# Exploring a minibinder's interface with FabZ

The starting design was a 63-residue minibinder against FabZ, the 3-hydroxyacyl-[acyl-carrier-protein] dehydratase of Ruthia magnifica subsp. Calyptogena magnifica. All structures and binding outcomes here were computed, not measured.

Target sequence: MSIQDVKNYLPHRYPFLLIDRVLELEIGKSIVALKNVTFNEPQFTGHFPEQPIMPGVMIVEALAQATGILAFKSEAGKPIDGQIYMLVGIDKVRFKRMVEPGDQLRLEVEVITIKRGIWKFKCKATVDNQIITSAELMCTQRTAG

Starting binder: QFFYELTGPKAFLVFNALMRIDRLAMRSREAAIREGEDFLRENPLSPDHREIVERDVEFVRRQ

Predicted complex (target, then binder):
Amino acid sequence: MSIQDVKNYLPHRYPFLLIDRVLELEIGKSIVALKNVTFNEPQFTGHFPEQPIMPGVMIVEALAQATGILAFKSEAGKPIDGQIYMLVGIDKVRFKRMVEPGDQLRLEVEVITIKRGIWKFKCKATVDNQIITSAELMCTQRTAG
Amino acid sequence: QFFYELTGPKAFLVFNALMRIDRLAMRSREAAIREGEDFLRENPLSPDHREIVERDVEFVRRQ
């Protein structure tokens, strides 16, 4: 799944769309997506001028975007049909290693449960096969109105 | 090294505050600091969560 395909499933646009590519997708079960971290990204103007470090919360946001793609694909929903996908909770978020320009994030997401319209995911981000962030994310779909 | 974890019922609240602080820091250090200080004043937090936000604000101040 290329960036053109990703743009059909997520409403985010530059500079907030973080997913560059989908590498693997198993409907209703799991997704693996990719984010390249480069020095020319806007967050590095303030985080931090003397030591560029990808903010941990942005890594979690990238994982949330991957959950959104998996959810829309798994419900056979149309890409743009007046539905939005919202992060509504996080838990067990651990930041184990700093991420810097030049790193490639592999974003791995698995469905844990789906109850009452709330999706719960087990998520991890890796660089060079080492876990750098792990989290549980909870998301739901809403009609944009 | 490591760092921190966000867990418990206010984890999402703290996560969203950190997102706002970091986004504001791209535009204005003063606005980011004010946002963090306001959040700490307006929200009762555990010592661990309070420390995470305070540390993020302190990083902004040092820049």
């Amino acid at each position: 799944m290329s960036i053109q395909d990703v743009k059909n499933y997520l409403p985010h646009r530059y500079p907030f769309l973080l997913i560059d590519r989908v590498l693997e997708l198993e409907i209703g079960k799991s997704i693996v997506a990719l984010k390249n971290v480069t020095f020319n990204e806007p967050q590095f103007t303030g985080h931090f001028p003397e030591q560029p470090i990808m903010p941990g919360v942005m890594i979690v946001e990238a994982l949330a975007q991957a959950t959104g793609i998996l959810a829309f694909k798994s419900e056979a929903g149309k890409p743009i049909d007046g539905q939005i996908y919202m992060l509504v909770g996080i838990d067990k978020v651990r930041f184990k290693r700093m991420v810097e320009p030049g790193d490639q994030l592999r974003l791995e997401v698995e469905v844990i449960t789906i109850k009452r319209g709330i999706w719960k995911f087990k998520c991890k981000a890796t660089v060079d096969n080492q876990i750098i962030t792990s989290a549980e994310l909870m998301c739901t779909q809403r009609t944009a109105g | 090294q490591f760092f921190y974890e966000l867990t418990g019922p206010k984890a999402f609240l703290v996560f969203n505050a950190l997102m706002r602080i970091d986004r504001l820091a791209m535009r204005s250090r003063e606005a980011a600091i004010r946002e963090g200080e306001d959040f700490l004043r307006e929200n009762p937090l555990s010592p661990d969560h309070r420390e995470i936000v305070e540390r993020d604000v302190e990083f902004v101040r040092r820049q």

The binder's first strand paired with a target strand, its Y4 and L6 forming backbone hydrogen bonds along target K92, V93 and F95. Its first helix laid F12, F15, L18 and M19 across a hydrophobic patch including target V57, V60, L87 and I90. Farther along, binder M26, F59 and Q63 reached the target's loops.

## 1. F15L

Binder F15, in the first helix, rested against target V57, V60, L87 and I90. The leucine mutant ranked worse than the starting design. Its placement was uncertain, but the smaller side chain may have covered this patch less well.

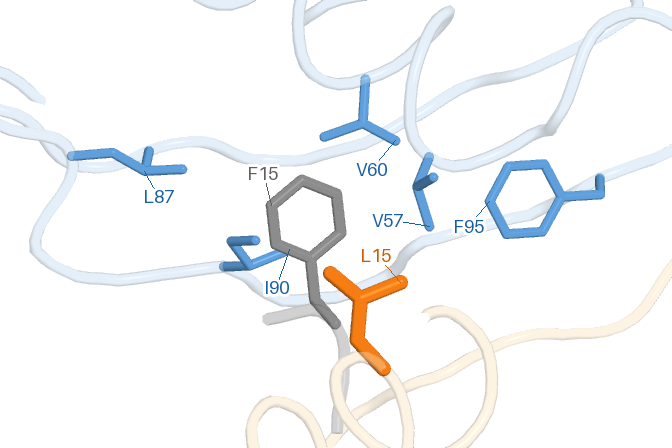
Binder F15L near target V57, V60, L87, I90 and F95, with the old side chain gray, the new one orange and target residues blue. Here and below, any dashes link polar atoms that lie close in one sampled model; the discussion ignores those that don't recur across predictions.

## 2. T7E

Binder T7, in the loop after the first strand, hydrogen-bonded to target D91. Glutamate left the ranking about the same and was not kept. It formed a salt bridge with target R94 but brought negative charge near D91, so attraction and repulsion may have cancelled.

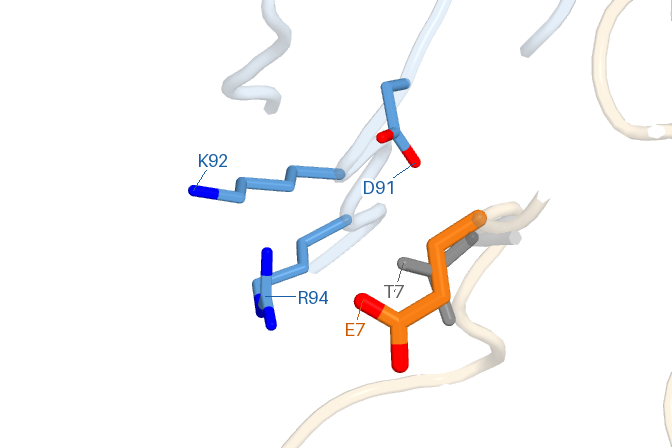
Binder T7E beside target D91, K92 and R94.

## 3. L6W

Binder L6 paired its backbone with target K92 and V93 and leaned against V93. With tryptophan there, the design was expected to be a far weaker binder. No reliable arrangement emerged, although the bulky ring could plausibly have disrupted strand pairing.

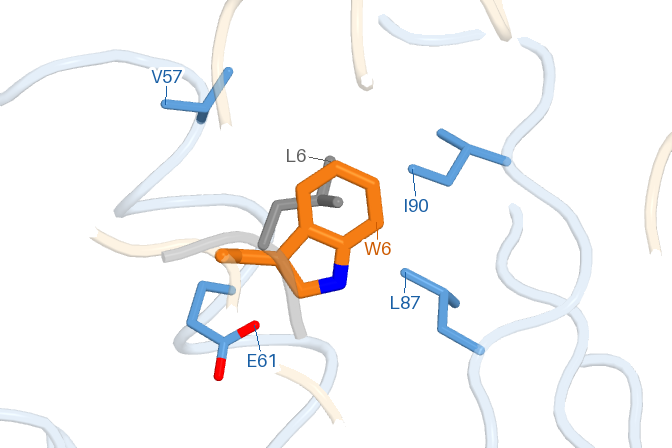
Binder L6W near target V57, E61, L87 and I90, with the old binder laid onto the new pose.

## 4. E5D and F12M

On the binder's strand, E5 formed a salt bridge with target R94, while helical F12 covered target L87 through I90. The double mutant was inferior by the score. Its contacts could not be trusted, and neither the shorter acid nor the lost ring could be singled out.

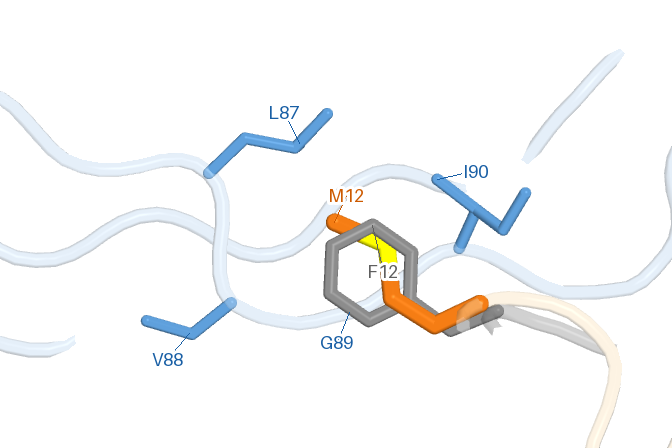
Binder F12M with target L87, V88, G89 and I90.

## 5. M26L

Binder M26, farther along the first helix, touched target loop residues P42 and Q43. The mutant ranked about level with the starting design, which was retained. Leucine preserved the hydrophobic character, but the pose was too uncertain to explain the tie.

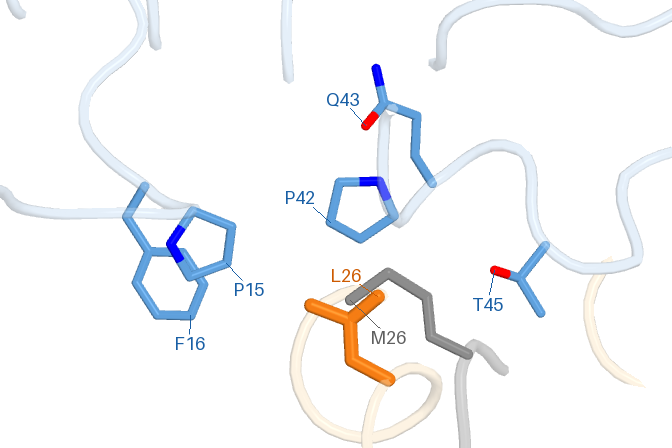
Binder M26L among target P15, F16, P42, Q43 and T45.

## 6. F15W and M26L

Binder F15 occupied the patch around target V57 and I90, and M26 met target P42 and Q43. Changing both gave a design that ranked worse and could not be placed reliably. Since M26L alone had been neutral, an oversized tryptophan was the likelier cause.

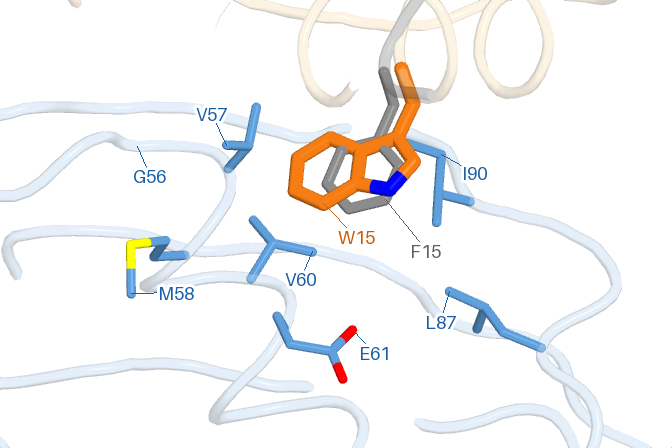
Binder F15W with target G56, V57, M58, V60, E61, L87 and I90.

## 7. F3P and F12L

Binder F3, on the strand, lay against target K96 and R97, while F12 spanned target L87 through I90. By the score, little changed, and the pair was not adopted. P3 only grazed target F95 and K96, L12 held target L87, V88 and I90, and binder L6 lost its packing against V93. The tie could have reflected either neutral mutations or opposing effects.

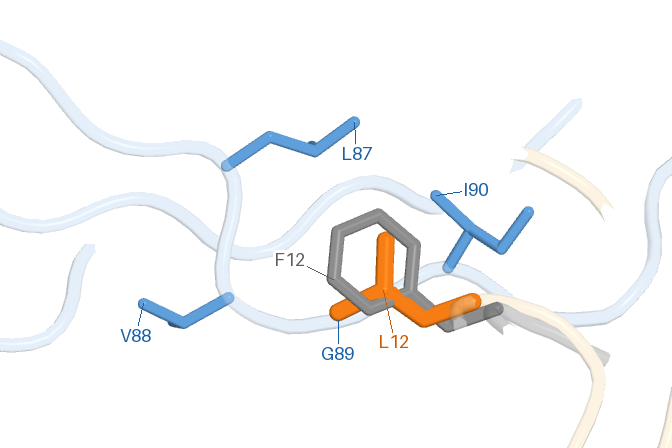
Binder F12L beside target L87, V88, G89 and I90.

## 8. T7D and D22H

Binder T7 hydrogen-bonded to target D91, whereas helical D22 only brushed target H47, P55 and V57. This mutant ranked better and became the best design so far.

D7 formed a salt bridge with target R94 despite lying near negatively charged D91. H22 settled against target P55, and binder M19 and M26 reached target M58. Histidine may have suited this largely nonpolar spot better than aspartate, but neither mutation was tested alone.

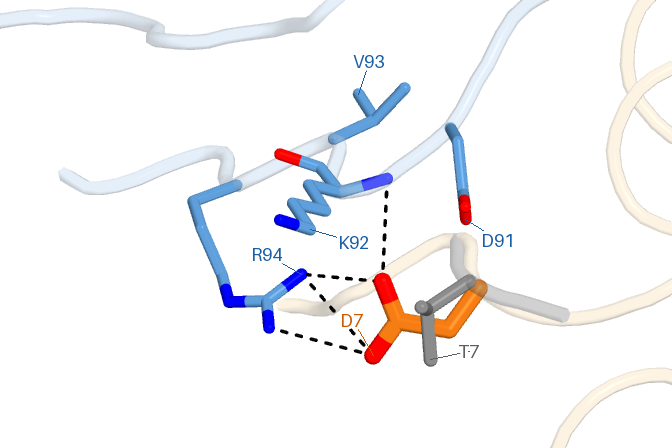
Binder T7D with target D91, K92, V93 and R94.

## 9. F12L

In the design carrying D7 and H22, binder F12 still covered target L87 through I90. Leucine was superior by the score and was carried forward. It kept L87, V88 and I90 but gave up G89. Binder F15 gained target E61, H22 gained target V57, and M26 traded target M58 for F16. The smaller side chain may have let the helix seat more comfortably.

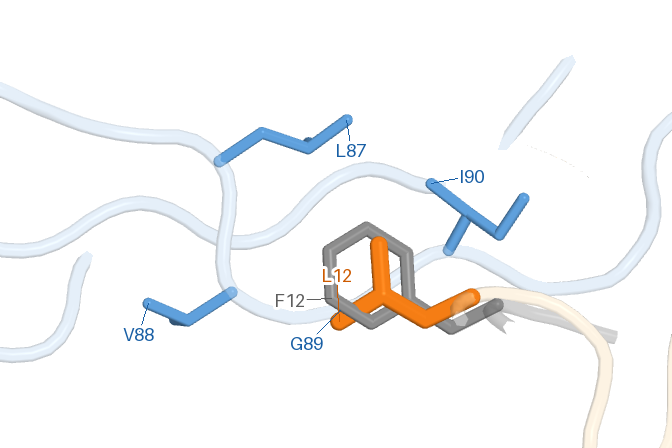
Binder F12L against target L87, V88, G89 and I90.

## 10. F15L

Binder F15 now contacted target V57, V60, E61, L87 and I90. Its replacement ranked far worse than the best design so far. Leucine retained V57, V60 and I90 but missed E61 and L87, suggesting that the phenyl ring's reach mattered.

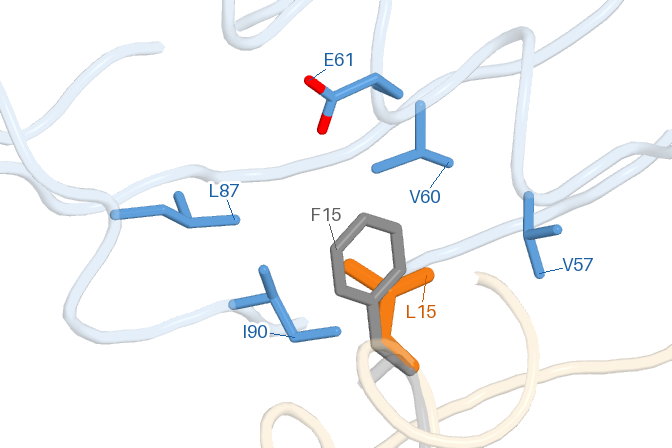
Binder F15L among target V57, V60, E61, L87 and I90.

## 11. H22A and M26L

Binder H22 rested on target P55 and V57, and M26 on target F16, P42 and Q43. A weaker binder was expected from this pair. A22 made no consistent contact and L26 kept only P42, although binder R62 gained a salt bridge with target E50. Lost packing probably explained the decline. M26L's earlier tie pointed toward H22A, but came from a different background.

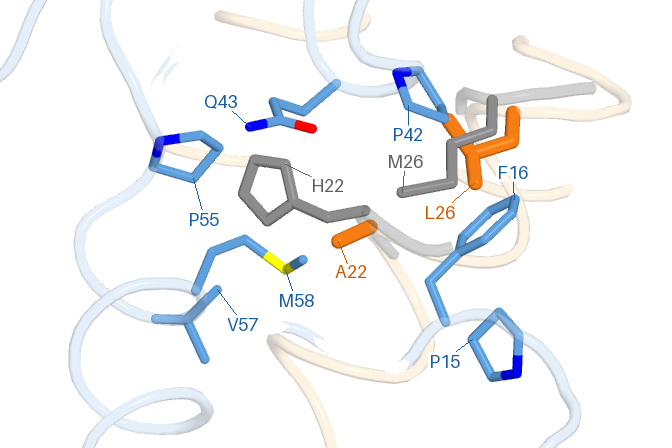
Binder H22A and M26L with target P15, F16, P42, Q43, P55, V57 and M58.

## 12. F2W and F15V

Binder F2, just before the strand, touched target F95 and K96, while F15 filled the patch between target V57 and I90. The mutant was far inferior by the score and had no dependable pose. Earlier losses at position 15 made the small valine a likely cause, though F2W could have contributed.

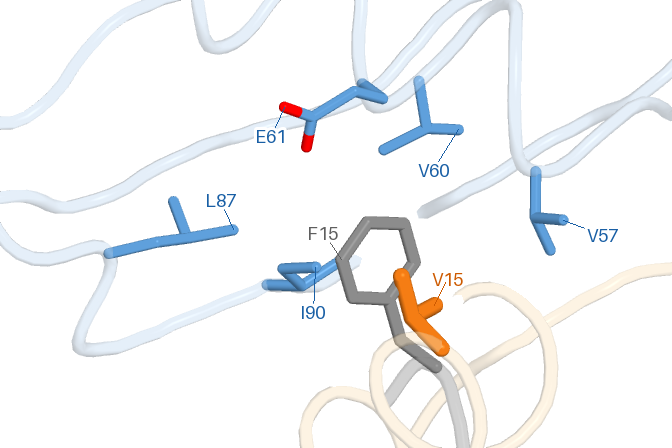
Binder F15V near target V57, V60, E61, L87 and I90.

## 13. F3G

Binder F3 by now lay against target F95 and K96 and shared a backbone hydrogen bond with F95. The glycine mutant was expected to be a stronger binder and became the best design so far. That hydrogen bond survived, and binder L6 regained its backbone bond to target K92. Removing the ring may have eased strand pairing, which the rigid proline tried earlier was less suited to support.

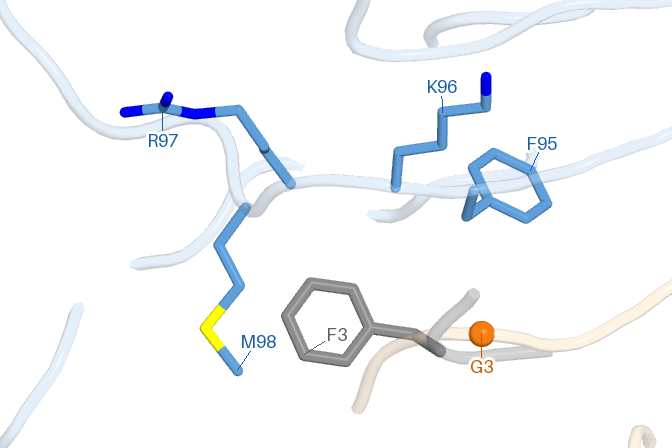
Binder F3G beside target F95, K96, R97 and M98.

## 14. M19A

From the first helix, binder M19 reached target V57, M58 and E61. Shortening it produced a design that ranked far worse. Alanine only skimmed V57, and binder L6 lost its backbone bonds to target K92 and V93, although F2 gained one to target F95. Methionine's long side chain probably helped hold both helix and strand in position.

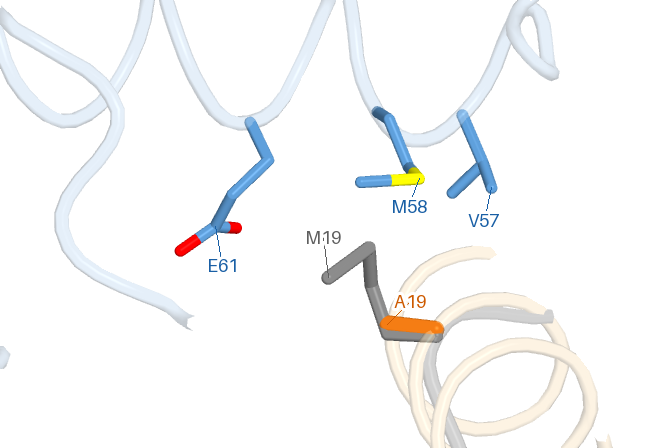
Binder M19A with target V57, M58 and E61.

## 15. D7T and F15Y

Binder D7 sat near the like charge of target D91, and F15 contacted target V57, V60, E61, L87 and I90. Together, the mutations ranked worse.

T7 restored the hydrogen bond to D91, and Y15 hydrogen-bonded to E61 while keeping the hydrophobic contacts. However, binder G8 lost its bond to D91 and L12 lost contact with I90. Accommodating the tyrosine hydroxyl may have shifted the helix, but its effect could not be separated from that of D7T.

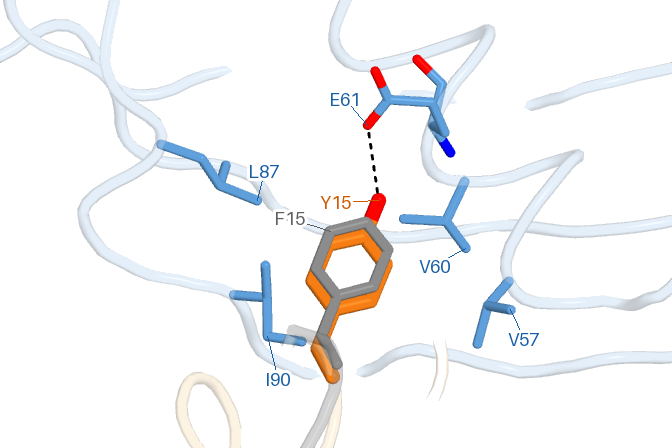
Binder F15Y among target V57, V60, E61, L87 and I90.

## The resulting design and what the predictions favor

Mutant 13 was the overall best, carrying F3G, T7D, F12L and D22H. It ranked far better than the start, and its interface was predicted with moderate confidence.

Final binder: QFGYELDGPKALLVFNALMRIHRLAMRSREAAIREGEDFLRENPLSPDHREIVERDVEFVRRQ

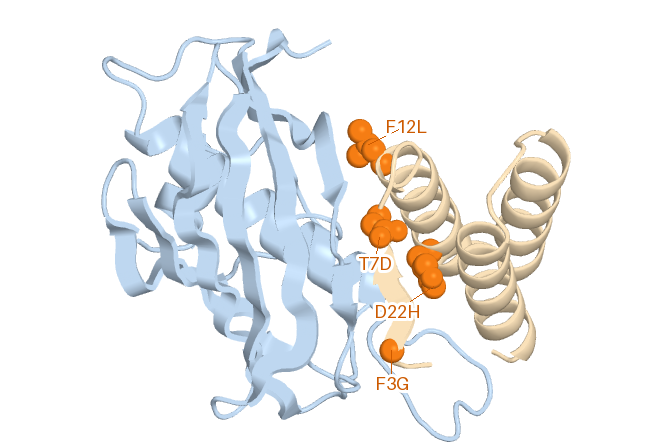
The final complex, with the target pale blue, the binder pale orange and side chains that differ from the start as orange spheres.

The predictions favor a binder strand paired with target K92 through F95. Glycine suited binder position 3, where the backbone made the contact, and leucine suited position 6 far better than tryptophan. Aspartate at 7 was accepted, but its own benefit remained unproven, and its salt bridge was absent from the final model.

Along the binder's helix, they favor hydrophobic side chains of matched size: leucine at 12 against target L87, V88 and I90, phenylalanine at 15 spanning the patch between V57 and I90, and methionine at 19 reaching V57, M58 and E61. Histidine at 22 and methionine at 26 extended this surface to the target's loops around P55 and P42.

They argue against bulk at position 6, trimming 19 to alanine, and shortening 22 and 26 together. They most consistently favor keeping binder F15: every mutant that replaced it ranked worse, even the one that added hydrogen bonds there.